User: What surface does this minibinder cover on its target, a stress-response A/B barrel domain-containing protein from Stachybotrys?

Target: MAVIHIVLFKFKAAVSQSHKSTFMSQLKALRMLPCVLDNLLFVGGPSITTPIEKSQGYEISLVSFHPDADALAAVTSTYLWPYKEDVVRFDFEVPEDDEEVLRGLARLWVKDTNA

Starting binder: GYSDEEIIRYARETLELMMLMEDDEDPEVYREVLEVLRSPEFLRRVREEARDINPYLAIWRLVTEAYDEVKARRAAAAQ

In silico complex, binder last:
């Protein structure tokens, strides 16, 4: 059963934009790990939520897709953010009746090159 | 292709973020780890691991290792 992994990051005031930019690059690099389904890993920010207070100070989000819970564990065991109070995680299995939606998403990135 | 200067910059910023988020303000820890990150051995290990994984992941892992080793060494010396 495919798993969706959602992480929200907030940072202490002393953390610079340069630090955040470097961190985003590192998070994006996780995309190429074999435990990430079809390279489906997204890193984004800042929040565009209105009103912004609903984002509760979280500035960067990661959303990734994994073939199963063991694949998710392989990522999180190695690259777990050590400062857990500044991280919110929410992981869930894709319901069976939504698997077709997931396949449709994965197909959006199939290159139309030599066809 | 990434330069030594680029590797060191990413490694330094990774260390700084890690220390800020751990509330580790010890300038001697920073200095000691930074010496490791600028060493030829660190650069060689990054390039070796980057053959198999993304260089940013190699840097992240090796900076963490260096930081943990410095912290462990200093804790042992304080006993």
């Amino acid at each position: 059963m495919a798993v969706i992994h959602i992480v929200l990051f907030k940072f202490k005031a002393a953390v610079s934009q340069s630090h955040k930019s470097t961190f985003m690059s590192q998070l994006k690099a996780l995309r190429m790990l074999p435990c990430v389904l079809d390279n489906l890993l997204f890193v984004g920010g800042p929040s565009i939520t209105t009103p912004i207070e609903k984002s509760q100070g979280y500035e960067i989000s990661l959303v990734s897709f994994h073939p199963d819970a063991d694949a998710l564990a392989a990522v999180t065991s190695t690259y777990l953010w050590p400062y857990k109070e500044d991280v919110v995680r929410f992981d869930f299995e894709v319901p069976e009746d939504d698997e077709e939606v997931l396949r449709g998403l994965a197909r959006l990135w199939v290159k139309d090159t030599n066809a | 292709g990434y330069s030594d200067e680029e590797i060191i910059r990413y490694a330094r910023e990774t260390l700084e973020l890690m220390m800020l988020m751990e509330d580790d303000e010890d300038p001697e820890v920073y200095r000691e780890v930074l010496e490791v990150l600028r060493s030829p051995e660190f650069l060689r290990r990054v390039r070796e691991e980057a053959r198999d994984i993304n260089p940013y992941l190699a840097i992240w892992r090796l900076v963490t290792e260096a930081y943990d080793e410095v912290k462990a060494r200093r804790a042992a010396a304080a006993q």

Advisor: It covers the target helix running through His19, Phe23, Gln26 and Leu30, plus neighbors including Phe11, Lys12, Tyr79 and Tyr83, mainly using its own first and fourth helices. All structures and binding effects here are computed, not measured.

User: Should I expect the binder to gain from threonine in place of Asp23 and glutamate in place of Leu57?

Advisor: No, expect weaker binding. Asp23 forms a salt bridge with target Lys12, and Leu57 rests against target Ala29, Leu30, Leu33 and Tyr79. The mutant has no reliable pose, but removing a charge pair and putting a charge in a greasy patch could both hurt.

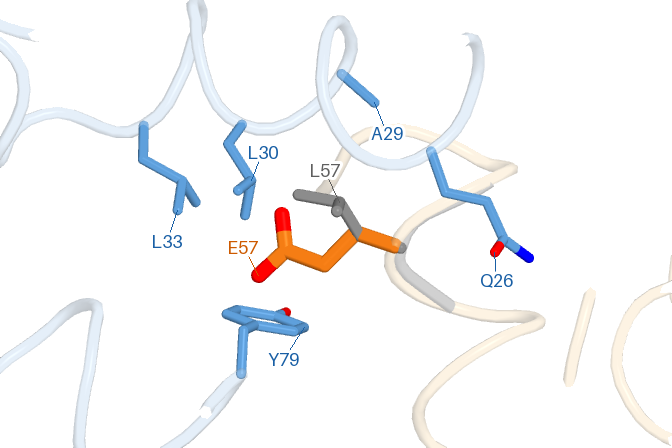
Glutamate (orange) in place of Leu57 (gray), overlaid on the parent pose near target Leu30, Leu33 and Tyr79 (blue). These views use one predicted model apiece and draw its polar contacts as dashes; some don't hold up in repeat predictions, and the text doesn't count them.

User: What is the net effect of alanine in place of Leu20 and aspartate in place of Trp60?

Advisor: A large predicted loss, with no dependable pose. Leu20 covers target Ala14 and Val15, while Trp60 lies against target Phe23, Gln26, Leu27, Leu30 and Tyr79. Both edits remove nonpolar surface, and aspartate is probably costly to bury.

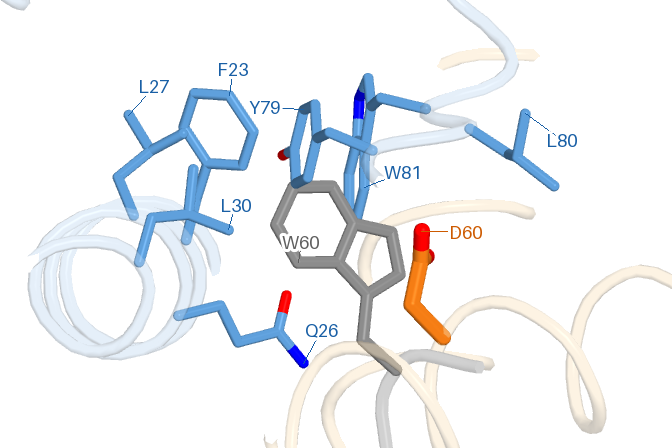
Aspartate in place of Trp60, with target Phe23, Leu27, Leu30 and Tyr79.

User: Should valine in place of Glu13 and methionine in place of Leu57 go into affinity maturation?

Advisor: No, they are predicted to undermine binding, and the pose is uncertain. Valine cannot make Glu13's hydrogen bonds to target Ser18 and Thr22. Methionine keeps position 57 nonpolar, but its own effect cannot be separated out.

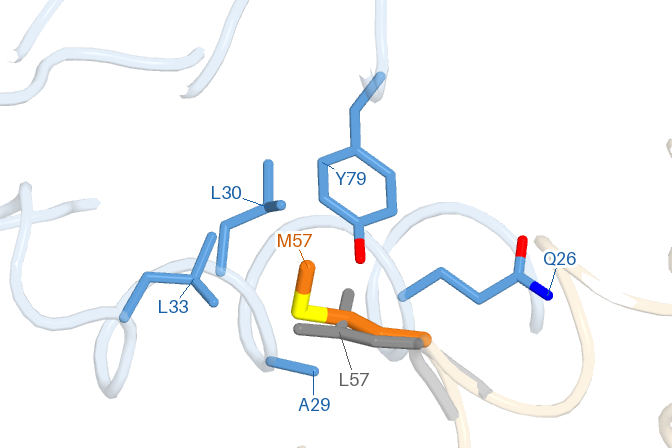
Methionine in place of Leu57, overlaid on the parent pose near target Ala29, Leu30 and Leu33.

User: Would aspartate in place of Glu13 and arginine in place of Glu16 boost binding?

Advisor: No, expect a decline. Glu16 hydrogen-bonds to target His19, and arginine reverses its charge. Aspartate keeps Glu13's charge but may fall short of target Ser18 and Thr22. Without a trustworthy pose, these remain inferences.

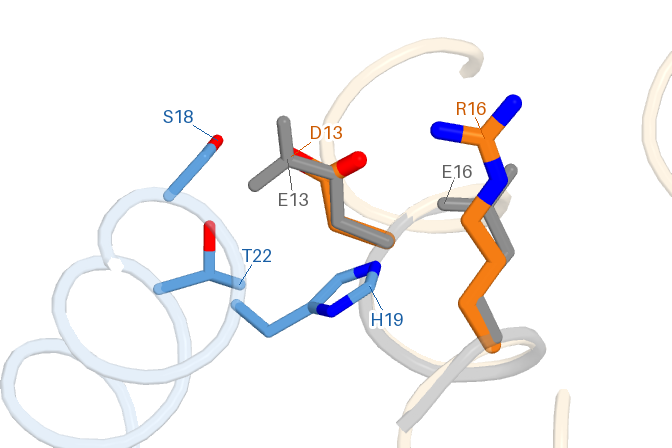
Aspartate in place of Glu13 and arginine in place of Glu16, overlaid on the parent pose near target Ser18, His19 and Thr22.

User: What comes of phenylalanine in place of Leu17 and proline in place of Leu57?

Advisor: A net loss in predicted binding, with no clear pose. Leu17 nestles among target Phe11, Val15, His19 and Phe23, where a ring may not fit. Proline could also distort the binder's fourth helix.

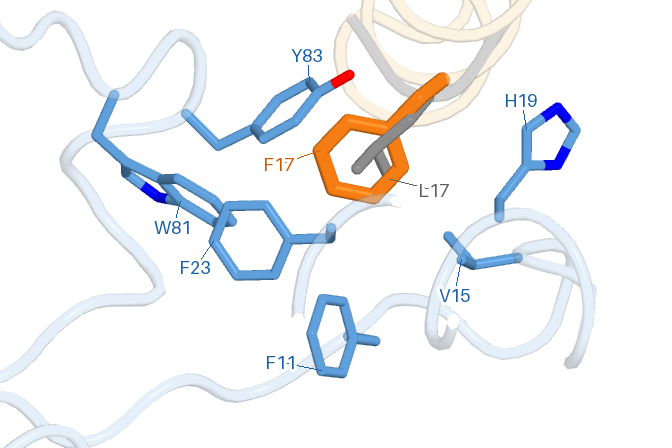
Phenylalanine in place of Leu17, with target Phe11, Val15, His19 and Phe23.

User: Are isoleucine in place of Thr14 and glutamate in place of Leu17 worth keeping?

Advisor: No, modelled binding falls sharply and the pose is unresolved. Isoleucine lacks the hydroxyl for Thr14's hydrogen bond to target Gln26, and glutamate would bring a charge into Leu17's largely hydrophobic surroundings.

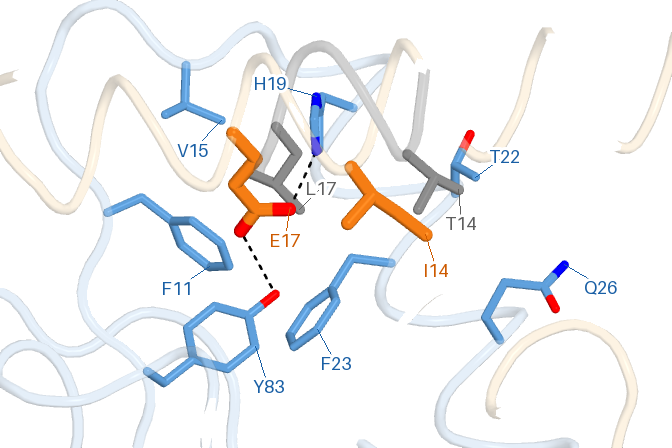
Isoleucine in place of Thr14 and glutamate in place of Leu17, with target Phe11, Phe23 and Gln26.

User: Should I expect a boost from phenylalanine in place of Tyr2 and tryptophan in place of Tyr56?

Advisor: Yes, a large boost is predicted, and this mutant becomes the parent sequence. Position 2 has no stable contact with the target before or after. Trp56 lies on target Ser25, Gln26 and Ala29, just as tyrosine does. Its broader ring may cover them better, but the unchanged contacts do not explain the gain or single out either edit.

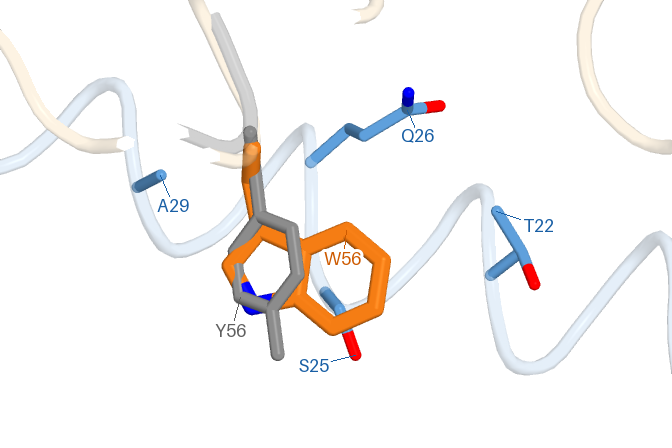
Tryptophan in place of Tyr56, with target Ser25, Gln26 and Ala29.

User: What is the net effect of arginine in place of Glu13 and alanine in place of Glu16?

Advisor: A steep predicted loss, with no reliable pose. Alanine cannot hydrogen-bond to target His19, and arginine puts a donor where glutamate can accept bonds from target Ser18 and Thr22. Together they probably dismantle this polar patch.

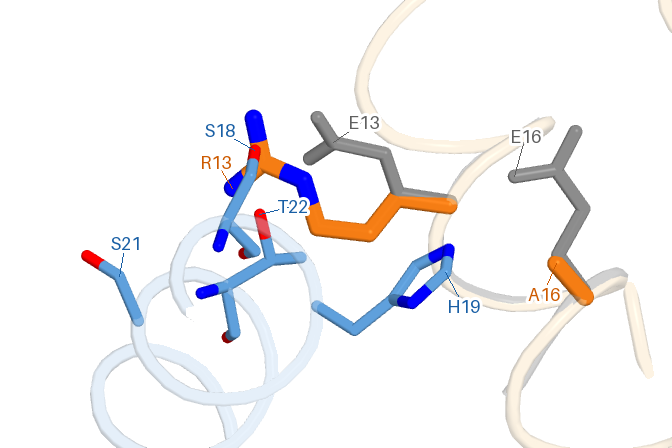
Arginine in place of Glu13 and alanine in place of Glu16, overlaid on the parent pose near target Ser18, His19 and Thr22.

User: Should tryptophan in place of Thr14 and tyrosine in place of Asp23 go forward?

Advisor: No, they are predicted to weaken binding greatly, leaving the pose in doubt. Tryptophan may crowd the spot where Thr14 bonds to target Gln26, and tyrosine has no charge to pair with target Lys12.

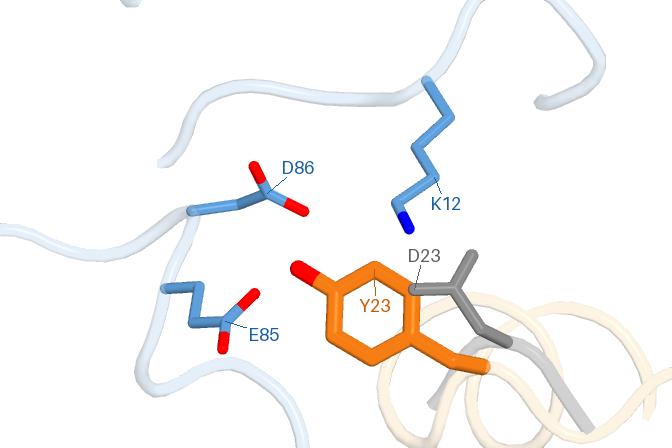
Tyrosine in place of Asp23, overlaid on the parent pose near target Lys12, Glu85 and Asp86.

User: Would arginine in place of Met18 and isoleucine in place of Leu20 strengthen binding?

Advisor: Yes, a gain is predicted, and both edits join the parent sequence. Met18 only grazes target Tyr83, whereas Arg18 settles against target Pro82. Ile20 keeps leucine's contacts with target Ala14 and Val15, while binder Asn54 slips away from target Ala29. The new Pro82 contact may help, though so might isoleucine's shape.

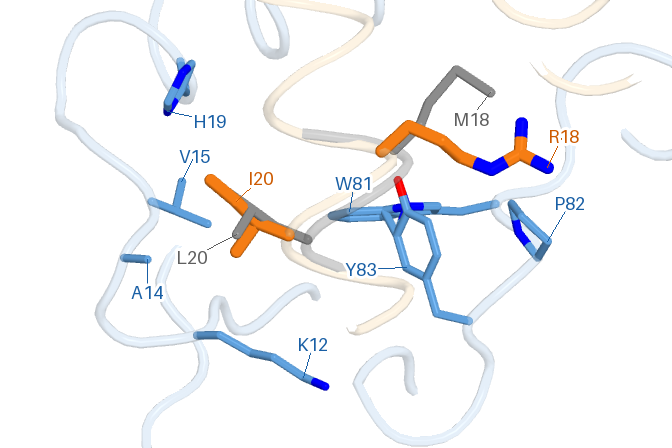
Arginine in place of Met18 and isoleucine in place of Leu20, with target Ala14, Val15, Pro82 and Tyr83.

User: How does binding change with glutamine in place of Tyr10 and alanine in place of Glu35?

Advisor: It is predicted to drop. Tyr10 leans on target Thr22, which glutamine only brushes, and position 35 stays off the interface. Losing the ring is a plausible cause, even though binder Trp56 now reaches target Thr22 and Asn54 returns to target Ala29.

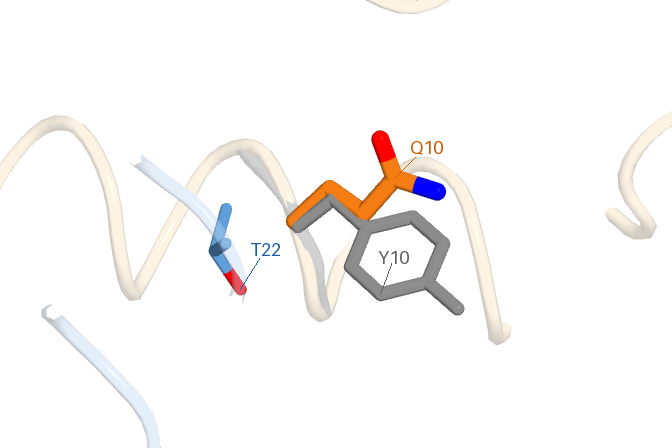
Glutamine in place of Tyr10, with target Thr22.

User: Do leucine in place of Glu16 and glutamate in place of Asp23 belong in affinity maturation?

Advisor: No, predicted binding is much weaker, with no settled pose. Leucine gives up the hydrogen bond to target His19. Glutamate could still pair with target Lys12, although its extra length may alter the geometry.

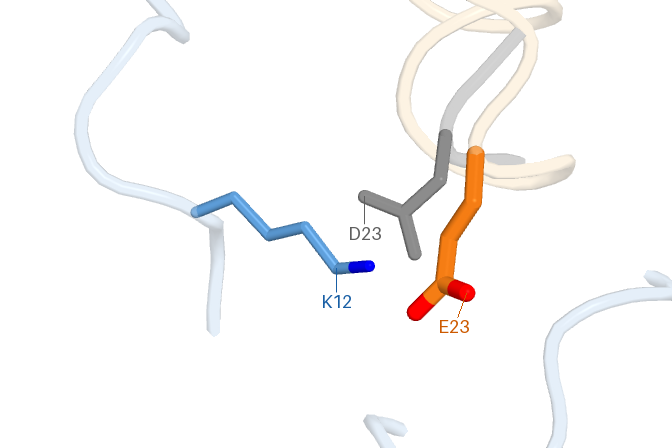
Glutamate in place of Asp23, overlaid on the parent pose near target Lys12.

User: Should I expect a boost from serine in place of Glu16 and asparagine in place of Arg18?

Advisor: No, expect a decline. Ser16 retains the hydrogen bond to target His19, but without a charge. Asn18 leaves target Pro82 and only skims target Tyr83. Either could account for the loss, which comes despite binder Leu17 and Asn54 picking up target His19 and Ala29, respectively.

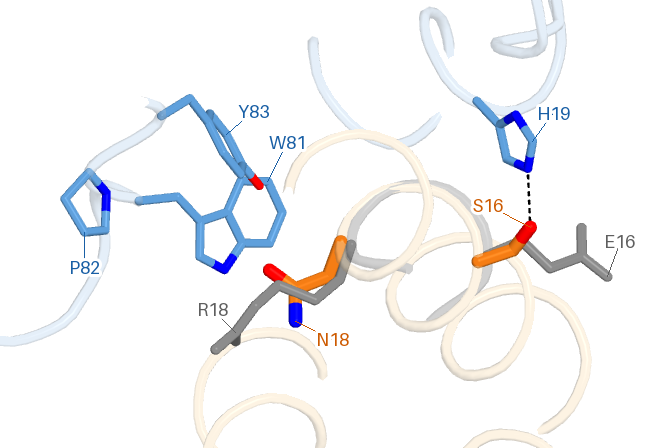
Serine in place of Glu16 and asparagine in place of Arg18, with target His19, Pro82 and Tyr83.

User: What is the net effect of alanine in place of Glu35 and leucine in place of Trp56?

Advisor: Essentially none is predicted, so the parent sequence stays. Leu56 keeps target Ser25 and Gln26 and adds a hydrogen bond to Gln26 involving the backbone. It loses target Ala29, which binder Asn54 takes up. Position 35 remains out of contact. A large ring thus seems dispensable at position 56.

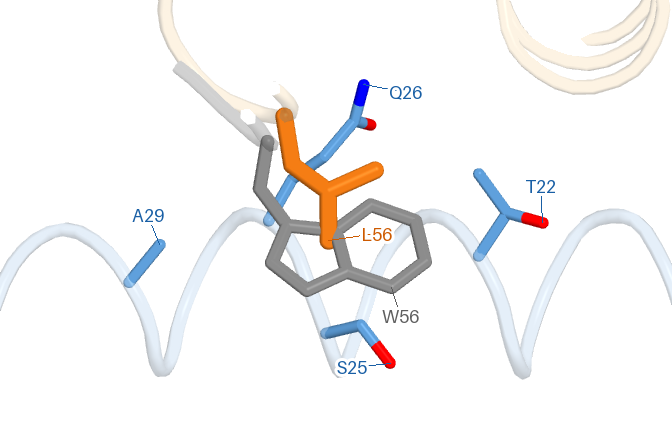
Leucine in place of Trp56, with target Ser25, Gln26 and Ala29.

User: Should asparagine in place of Thr14 and histidine in place of Glu16 be kept?

Advisor: No, they are predicted to undermine binding badly. Yet Asn14 still hydrogen-bonds to target Gln26 and now packs against it, His16 still bonds to target His19, and nearby contacts are added. The contacts do not explain the loss, though the missing charge at position 16 may contribute.

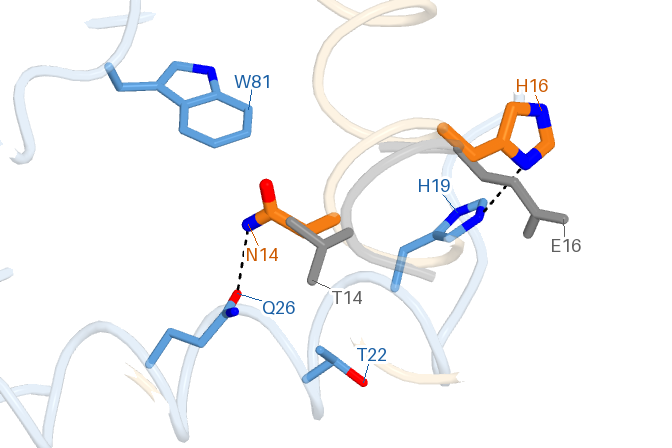
Asparagine in place of Thr14 and histidine in place of Glu16, with target His19 and Gln26.

User: Would asparagine in place of Glu13 and arginine in place of Leu57 boost binding?

Advisor: No, expect a large decline. Asn13 trades hydrogen bonds to target Ser18 and Thr22 for one to the backbone of target His19. Arg57 keeps target Leu33 and bonds to the backbone of target Ala74, but abandons target Ala29, Leu30 and Tyr79. The new bonds apparently cannot repay those losses.

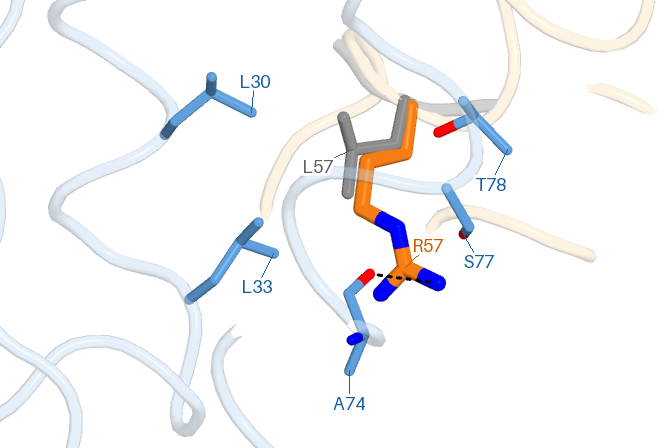
Arginine in place of Leu57, with the parent overlaid on the mutant's pose near target Leu30, Leu33 and Ala74.

User: What comes of serine in place of Asn54 and leucine in place of Trp60?

Advisor: Predicted binding is about the same, and the parent sequence stays. Ser54, like asparagine, hardly meets target Ala29. Leu60 keeps target Gln26 but loses target Phe23, Leu27, Leu30 and Tyr79. The contacts do not explain this tolerance, though leucine's nonpolar character may distinguish it from aspartate.

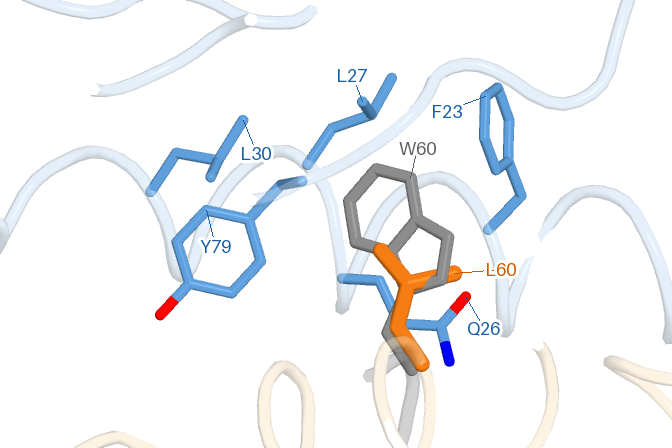
Leucine in place of Trp60, with target Phe23, Gln26, Leu30 and Tyr79.

User: Which design is best overall, and what does this target want from a binder?

Advisor: The best carries Phe2, Arg18, Ile20 and Trp56, with a confidently modelled interface and far better predicted binding than the start.

Final binder: GFSDEEIIRYARETLELRMIMEDDEDPEVYREVLEVLRSPEFLRRVREEARDINPWLAIWRLVTEAYDEVKARRAAAAQ

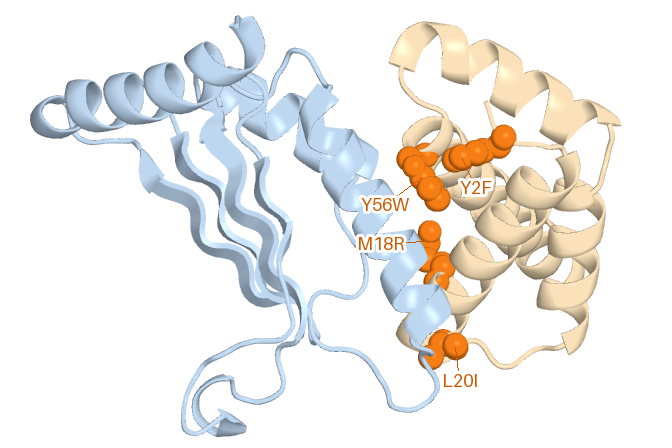
The final complex, with the target pale blue, the binder pale orange and the changed side chains as orange spheres.

Advisor: Because the edits come in pairs, individual preferences are inferences. The predictions favor nonpolar binder residues over the target's hydrophobic patches: Leu17 on Phe11 and Phe23, Ile20 on Ala14 and Val15, and Leu57 and Trp60 around Leu30 and Tyr79. Binder Met21, also on target Phe11, is untested. Tryptophan at 56 belongs to the largest gain, although leucine seems tolerated at either 56 or 60.

Around those patches, they favor binder Glu13 for target Ser18 and Thr22, Thr14 for target Gln26, Glu16 for target His19 and Asp23 for target Lys12. Binder Tyr10 suits target Thr22, and Arg18 suits target Pro82. They argue against charges at binder positions 17, 57 and 60, proline in the fourth helix, and replacing those hydrogen-bonding and salt-bridging residues, even with close relatives.